Q: What is the target?

A: It is a formyl transferase N-terminal domain-containing protein from Pseudomonadota, or possibly one domain of it.

Q: And the site?

A: It spans a short helix and its flanking loops, the edge of a strand, and a helix near the C-terminus, offering aromatic rings, exposed backbone and charged side chains.

Q: Here is the target sequence: MSNEQTKKEPMQEAAAPKLVKSASKRKQKILFLGYSEKQTTLLDELIKLNCEVWHTEEKIKTTSGYDLVISYGYRHILPKYVIESSPAPIVNLHISYLPWNRGAHPNFWSFYDSTPSGVSIHLIDEGIDTGPIIYQKYVNFGAEEKTFVQTYKKLIQEIEQLFKENIENIVTKNFVAMPQRKKGSYHRVSDLPKDFSSWDSEFQIEVARLDRILLQK

And here is the starting design, a 92-residue minibinder: GGDDDEENRRRRERIVAIIREVIAELEALIAANEGTVEAEIARNLVGGFSFLIKSPNVTADELRRLVRRFLRANPEVDDPELLALVQRVLAL

Folding the sequences together gives this model.
Amino acid sequence: MSNEQTKKEPMQEAAAPKLVKSASKRKQKILFLGYSEKQTTLLDELIKLNCEVWHTEEKIKTTSGYDLVISYGYRHILPKYVIESSPAPIVNLHISYLPWNRGAHPNFWSFYDSTPSGVSIHLIDEGIDTGPIIYQKYVNFGAEEKTFVQTYKKLIQEIEQLFKENIENIVTKNFVAMPQRKKGSYHRVSDLPKDFSSWDSEFQIEVARLDRILLQK
Amino acid sequence: GGDDDEENRRRRERIVAIIREVIAELEALIAANEGTVEAEIARNLVGGFSFLIKSPNVTADELRRLVRRFLRANPEVDDPELLALVQRVLAL
Repeated sequence: MSNEQTKKEPMQEAAAPKLVKSASKRKQKILFLGYSEKQTTLLDELIKLNCEVWHTEEKIKTTSGYDLVISYGYRHILPKYVIESSPAPIVNLHISYLPWNRGAHPNFWSFYDSTPSGVSIHLIDEGIDTGPIIYQKYVNFGAEEKTFVQTYKKLIQEIEQLFKENIENIVTKNFVAMPQRKKGSYHRVSDLPKDFSSWDSEFQIEVARLDRILLQK
Repeated sequence: GGDDDEENRRRRERIVAIIREVIAELEALIAANEGTVEAEIARNLVGGFSFLIKSPNVTADELRRLVRRFLRANPEVDDPELLALVQRVLAL
């Protein structure tokens, strides 16, 4: 939020209009964790809002110096000290309807457990996907989404649309986050059944197949 | 073994008839409660039940296992209409 554009800054006090007062024009400095500009358009959307966007997929030790941190597809758990010391909010994009399907593979567990499907934008706290919810919506699948790949693509479309619809509010921190109140559900990466065959499988067929295999064990 | 095959077919027909009634009531619950967690849960159950009853080999145990997984994952569900419907499936 500060001023800036031309090099031929006024050097005449007598001949040119004077700047009375500039609004703060310092760009919002955003740290984007996880997916790169090759994987999502969201970094470009932030740049269009005149944000300064920094990206990494690596572990970080601090969020100092950033106005906002966005985690989307980030494969590391942020350490407690990073979260506690963060001067900026840390916002996560998660492809489940929280509090259901915290953690790994929500696109599998919602079908196996018959829990709600959806997408959530929430603040990061010390737990895995336990922080207060900013925006969320249910996602339904029709005839066009039969495989896990197809439902995943729909969920990605929906979480990115939800972010884009609210991007100005997110960047300006003009939102209210509400605590998660229900127990929900949680899964680790290792909880995916070992006999799981492929994300190309139709989810109804694969869930039924896995149910039969696990019964026989 | 015509008698055994006929008895199995009639059992499946009774199971399927009950599940179709449950689906219809779940669909009514969805229509009356759009935008709630109860409607979304009902929608998922309709999808799972509808898929399973298409199989000529569907069993009551398979349907009950779907319900048991649902109940484990949704321990805080307290809607009496939804619970009554899933209890009908457990009672097969």

How do they meet?

A: The binder's second helix runs past the target's Trp100, Tyr138, Ser114 to Pro116 and Gln204. Its third helix faces the target's Tyr112 to Ser114, Asp211, Arg212 and Leu215. Edited residues are always the binder's, and those numbered 100 or above are the target's. Every structure and outcome here comes from computational prediction, not from an assay.

Q: The first round puts aspartate in place of Arg65 and asparagine in place of Ala73, both in the third helix. What happens?

A: Binding is predicted to weaken sharply. In the starting design, our baseline, Arg65 forms a salt bridge with the target's Asp211 and rests against Leu215, while Ala73 lies against Asp113 and hydrogen-bonds through its backbone to Trp100. The variant has no reliable placement. Aspartate may repel Asp211, and asparagine may crowd a spot suited to alanine. Neither edit is kept.

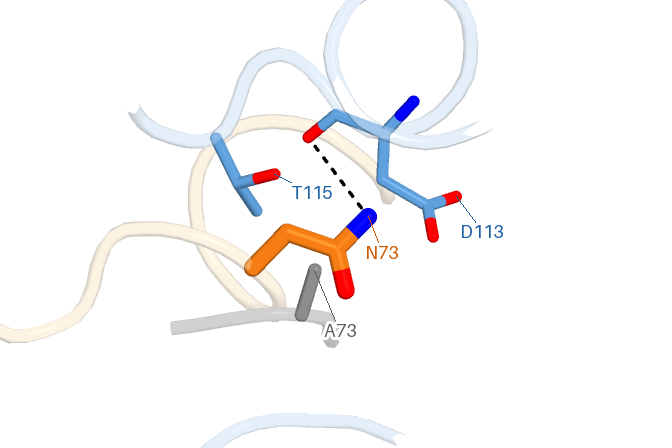
Asparagine in place of Ala73 near the target's Asp113 and Thr115, with the old side chain gray, the new one orange and target residues blue. Only one of the repeated predictions is pictured each time, with dashes for its possible hydrogen bonds; the discussion ignores those that don't recur across predictions.

Q: What about serine in place of Val37, in the second helix, with alanine in place of Glu76, in a loop?

A: The modelled interaction gets much weaker, so the baseline stays. Val37 sits against the target's Trp100, with a backbone hydrogen bond to Tyr138, and Glu76 lies along Lys182 and Lys183. The new contacts are uncertain. Serine offers tryptophan little nonpolar surface, and alanine gives up a charge that complements lysine, so either could contribute.

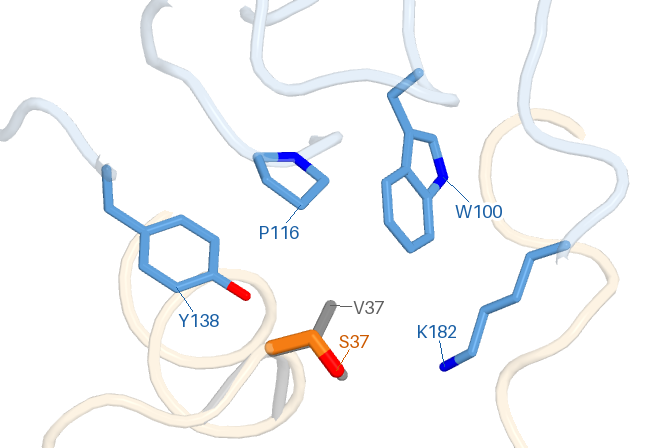
Serine in place of Val37, overlaid on the earlier pose, near the target's Trp100, Pro116 and Tyr138.

Q: And glutamate in place of both Arg43 and Arg65?

A: This pair is predicted to weaken binding greatly and is dropped. Arg43 rests on the target's Asn140, which Glu43 only grazes. Glu65 turns the salt bridge with Asp211 into a meeting of like charges. The binder's Asp61 reaches Leu215 and its Glu62 is no longer close to Asp211, apparently too little compensation. Repulsion at position 65 would fit the first round too, though neither round isolates it.

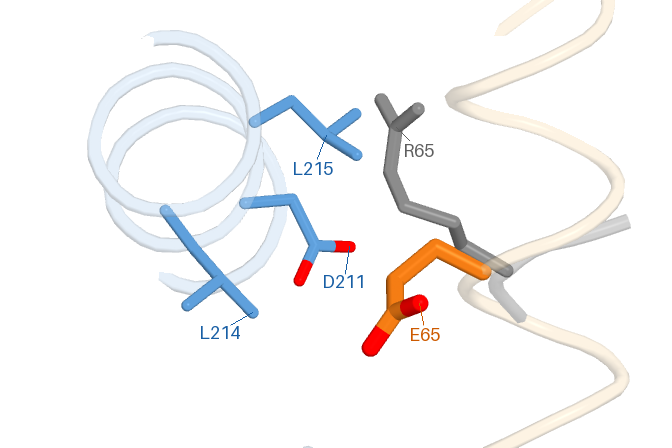
Glutamate in place of Arg65 beside the target's Asp211, Leu214 and Leu215.

Q: What does methionine in place of Phe70, in the third helix, do?

A: The modelled interaction gets much stronger, and this becomes the baseline. Both side chains lie against the target's Ser114. Elsewhere, contact with Pro116 passes from the binder's Ile41 to its Glu40. These small changes don't explain so large a gain, although a slender, flexible methionine may settle against this loop more easily than a rigid ring.

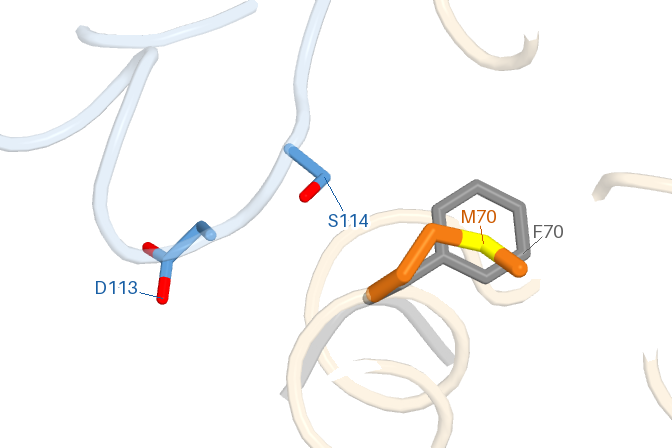
Methionine in place of Phe70 next to the target's Asp113 and Ser114.

Q: Next come proline in place of Val37 and lysine in place of Asn44, both in the second helix. How do they fare?

A: Together they are predicted to strengthen binding, and both join the baseline. Pro37 still rests on the target's Trp100, though the backbone hydrogen bond to Tyr138 goes. Lys44 preserves asparagine's contact with Ser114 and its hydrogen bond to the Thr115 backbone, then also reaches Phe111 and hydrogen-bonds to Ser117. The binder's Ile41 regains Pro116. Lysine's long carbon chain and amine tip seem suited to this partly aromatic, partly polar patch, but the gain belongs to the pair.

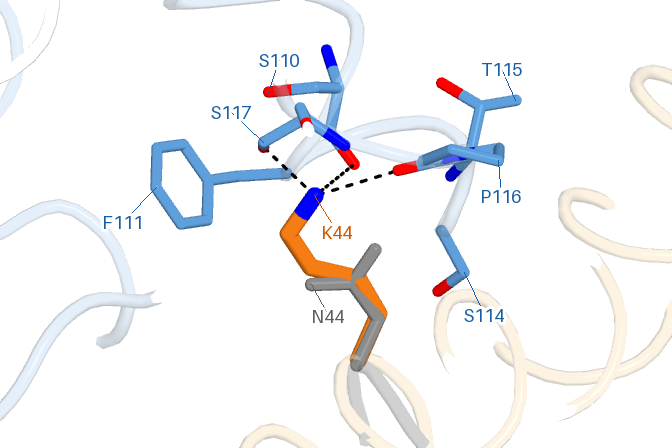
Lysine in place of Asn44 among the target's Phe111, Ser114, Thr115 and Ser117.

Q: What of isoleucine in place of Leu45 and leucine in place of Phe51, in the same helix?

A: Predicted binding weakens steeply, and the baseline holds. Leu45 only brushes the target's Ser114, whereas Phe51 lies against Gln204 and Ile205. Neither replacement keeps a consistent contact with the target. The broad ring may provide reach that leucine lacks, and isoleucine, branched close to the backbone, could also disturb the helix.

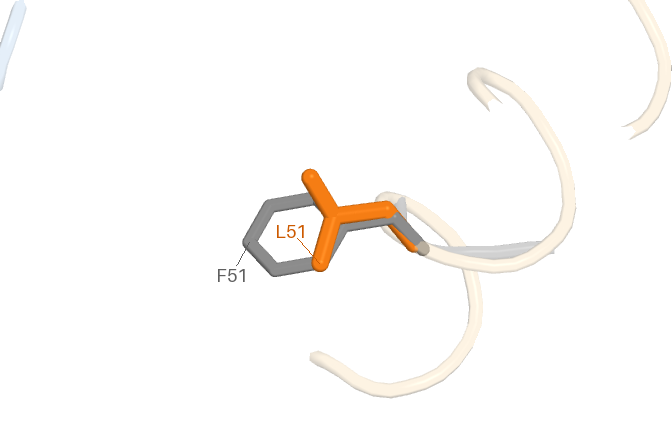
Leucine in place of Phe51, with the old binder overlaid on the new pose and no target residue near enough to draw.

Q: How about arginine in place of Lys44 and alanine in place of Gly47?

A: The modelled interaction becomes far weaker, so both are discarded. Arg44 still touches the target's Phe111 and Ser114 but loses lysine's hydrogen bonds to Thr115 and Ser117. Gly47 hydrogen-bonds through its backbone to Gln204, which Ala47 hardly reaches. Arginine's wide, flat tip may not fit where an amine does, and even a methyl group at position 47 may hold the helix away.

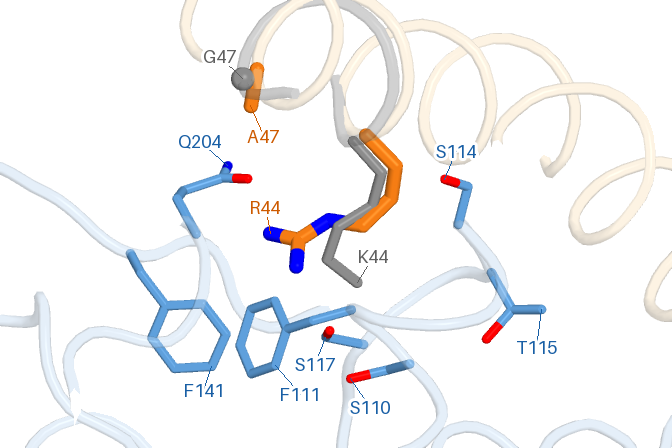
Arginine in place of Lys44 and alanine in place of Gly47, near the target's Phe111, Thr115, Ser117 and Gln204.

Q: Suppose lysine goes in place of Pro37 and asparagine in place of Phe51?

A: That is predicted to weaken binding severely and is not carried forward. Pro37 covers the target's Trp100, and Phe51 covers Gln204 and Ile205. With polar residues at both positions, no dependable arrangement emerges. Lost nonpolar packing is a reasonable inference, consistent with the earlier pairs containing Ser37 and Leu51.

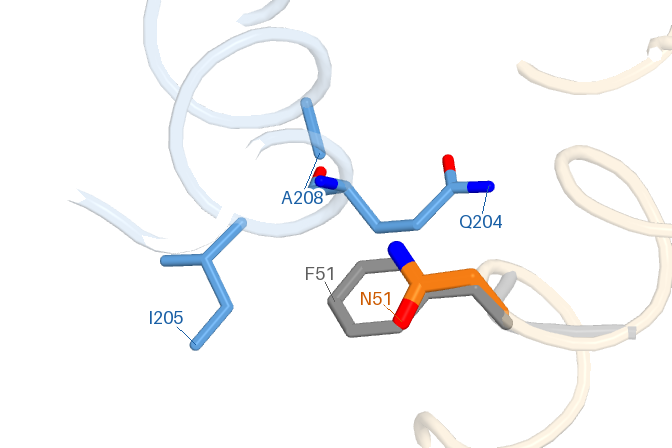
Asparagine in place of Phe51, overlaid on the earlier pose, near the target's Gln204, Ile205 and Ala208.

Q: In the third helix, what follows from leucine in place of Met70 and arginine in place of Ala73?

A: The modelled interaction gets a great deal weaker, leaving the baseline unchanged. Met70 and Ala73 sit against the target's Ser114 and Asp113, and the variant's position is unresolved. Arginine might seem a natural partner for Asp113, but there may be no room for it, as with asparagine earlier. Branched leucine may also fit less well than methionine.

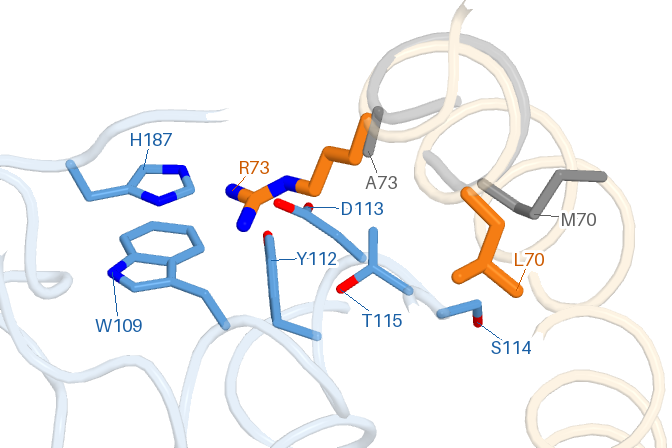
Leucine in place of Met70 and arginine in place of Ala73, overlaid on the earlier pose, near the target's Tyr112, Asp113 and Ser114.

Q: And asparagine in place of Lys44 with serine in place of Met70?

A: Binding is predicted to weaken substantially, and neither edit stays. Lys44 and Met70 both meet the target's Ser114, with lysine also hydrogen-bonding to Thr115 and Ser117. The variant cannot be placed with confidence. Asparagine is tolerated at position 44 in earlier baselines, so suspicion leans toward serine being too small, though this round cannot separate them.

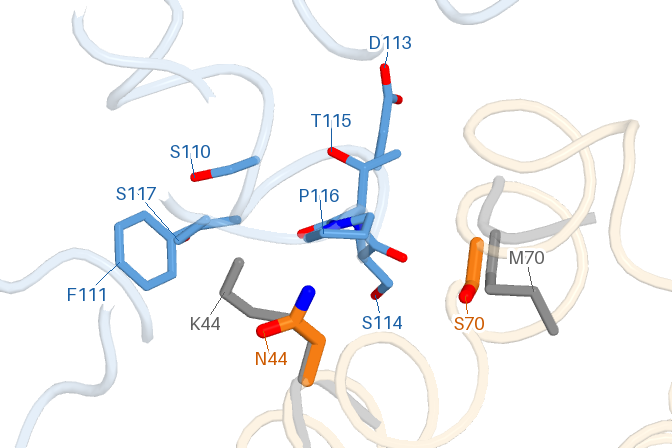
Asparagine in place of Lys44 and serine in place of Met70, overlaid on the earlier pose, around the target's Phe111, Ser114 and Ser117.

Q: What happens with leucine in place of Arg65 and arginine in place of Leu66?

A: The modelled interaction gets stronger, making this the new baseline. Leu65 keeps contact with the target's Asp211 and Leu215 but cannot form a salt bridge. Arg66 now supplies that bridge to Asp211 and lies against Val207, whereas Leu66 only skims Ser114. The binder's Asp61 also meets Leu215. Moving the charge along by one residue plausibly keeps Asp211 paired while giving Leu215 a nonpolar neighbor.

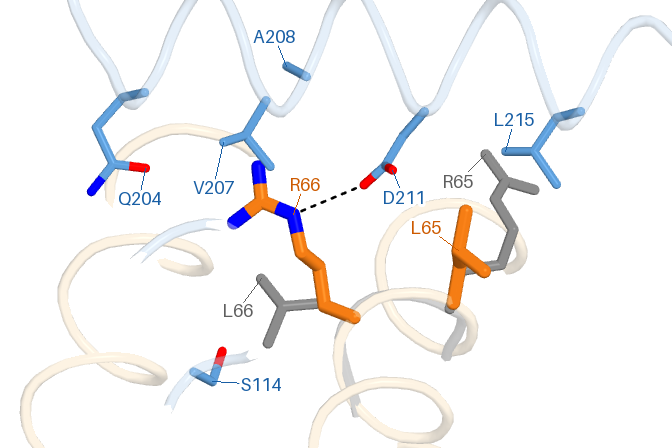
Leucine in place of Arg65 and arginine in place of Leu66, facing the target's Val207, Asp211 and Leu215.

Q: What about histidine in place of Glu76, in the loop?

A: Predicted binding is essentially unchanged, so glutamate stays. In this baseline Glu76 touches the target's Lys182. His76 does too, adding contact with Lys183 and a hydrogen bond to its backbone. The additions bring no clear benefit, and a negative charge seems dispensable here.

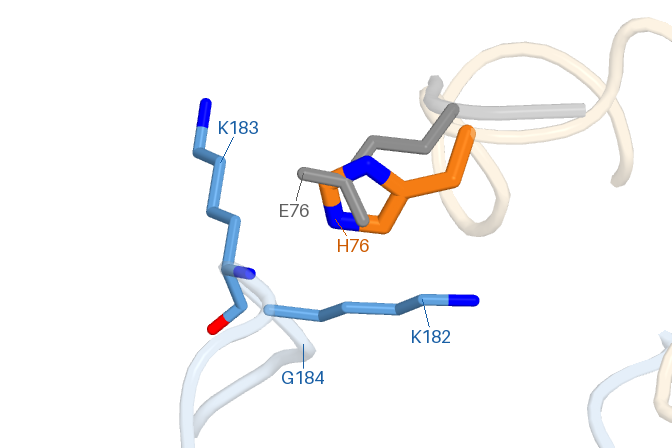
Histidine in place of Glu76 beside the target's Lys182, Lys183 and Gly184.

Q: And histidine in place of Gly48, in the second helix?

A: The modelled interaction stays about as strong, and glycine is retained. Gly48 scarcely meets the target's Gln204. His48 lies against Phe111 and hydrogen-bonds to its backbone, to Ser114 and to Gln204. The binder's Arg66 gains hydrogen bonds to the Phe111 and Tyr112 backbone, while its Arg69 loses the one to Tyr112. The richer network brings no net gain, perhaps because burying polar groups has its own cost.

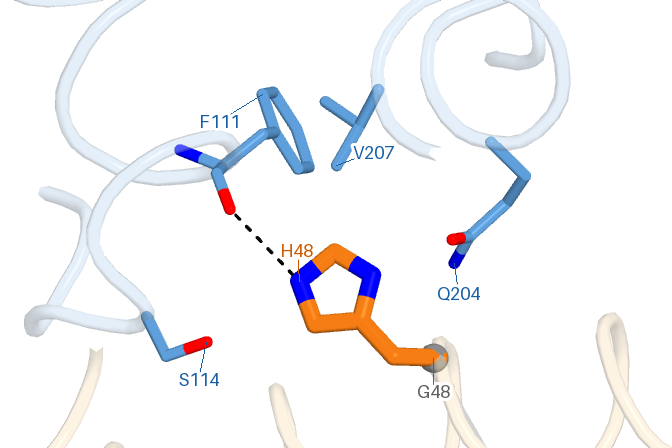
Histidine in place of Gly48 among the target's Phe111, Ser114 and Gln204.

Q: What does glutamine in place of Ile41, in that helix, do?

A: On its own, it is predicted to weaken binding drastically, so isoleucine remains. Ile41 rests on the target's Pro116, and with glutamine no trustworthy complex emerges. A polar amide is probably a poor partner for proline's nonpolar ring, though isoleucine may also support the binder's own fold.

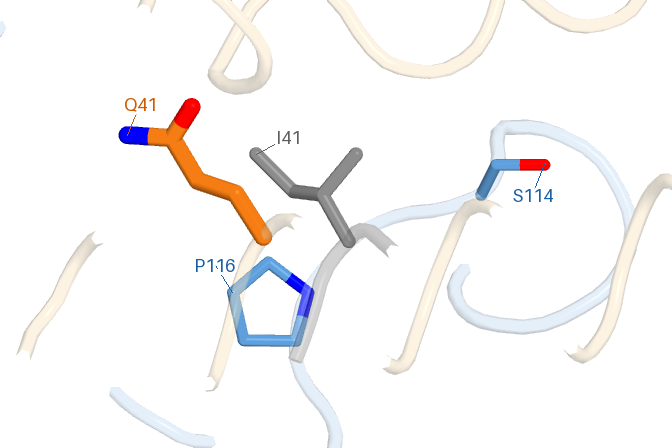
Glutamine in place of Ile41, overlaid on the earlier pose, near the target's Ser114 and Pro116.

Q: How about leucine in place of Gly48 and lysine in place of Arg69?

A: The modelled interaction gets far weaker, and the baseline stands. Gly48 makes little contact, but Arg69 lies against the target's Tyr112 and Asp113, hydrogen-bonds to the Tyr112 backbone and forms a salt bridge with Asp211. The variant's contacts are uncertain. Lysine keeps the charge but may not span these partners. Since histidine fits at position 48, any trouble from leucine would more likely reflect shape or lack of hydrogen bonding than size alone.

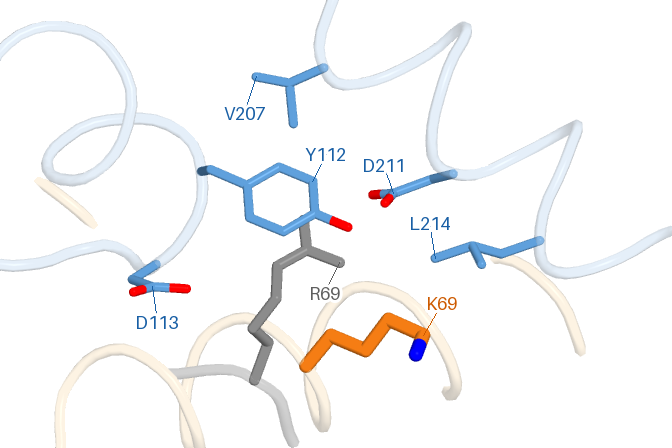
Lysine in place of Arg69, overlaid on the earlier pose, near the target's Tyr112, Asp113 and Asp211.

Q: Which design comes out best overall?

A: The one carrying Pro37, Lys44, Leu65, Arg66 and Met70. Its interface is confidently modelled, and it is predicted to bind much more strongly than the start. Its sequence is: GGDDDEENRRRRERIVAIIREVIAELEALIAANEGTPEAEIARKLVGGFSFLIKSPNVTADELRLRVRRMLRANPEVDDPELLALVQRVLAL

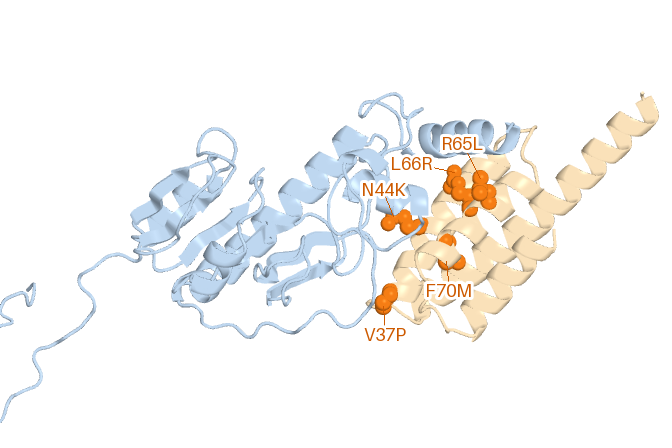
The whole final complex, with the target pale blue, the binder pale orange and side chains that differ from the start as orange spheres.

Q: So what does this target want from a binder?

A: The predictions favor nonpolar cover from the second helix: proline or valine at 37 on the target's Trp100, isoleucine at 41 on Pro116, and phenylalanine at 51 on Gln204 and Ile205. Lysine at 44 reaches Thr115 and Ser117, and glycine at 47 allows a close approach to Gln204. In the third helix they favor methionine at 70 against Ser114, a small residue at 73, arginines at 66 and 69 for Asp211, and leucine at 65 beside Leu215. Histidine at 48 or 76 adds contacts without predicted benefit.

They disfavor glutamine at 41 most directly. Paired edits also caution against acids at 65, polar residues at 37 or 51, bulk at 47 or 73, and treating lysine and arginine as interchangeable at 44 or 69.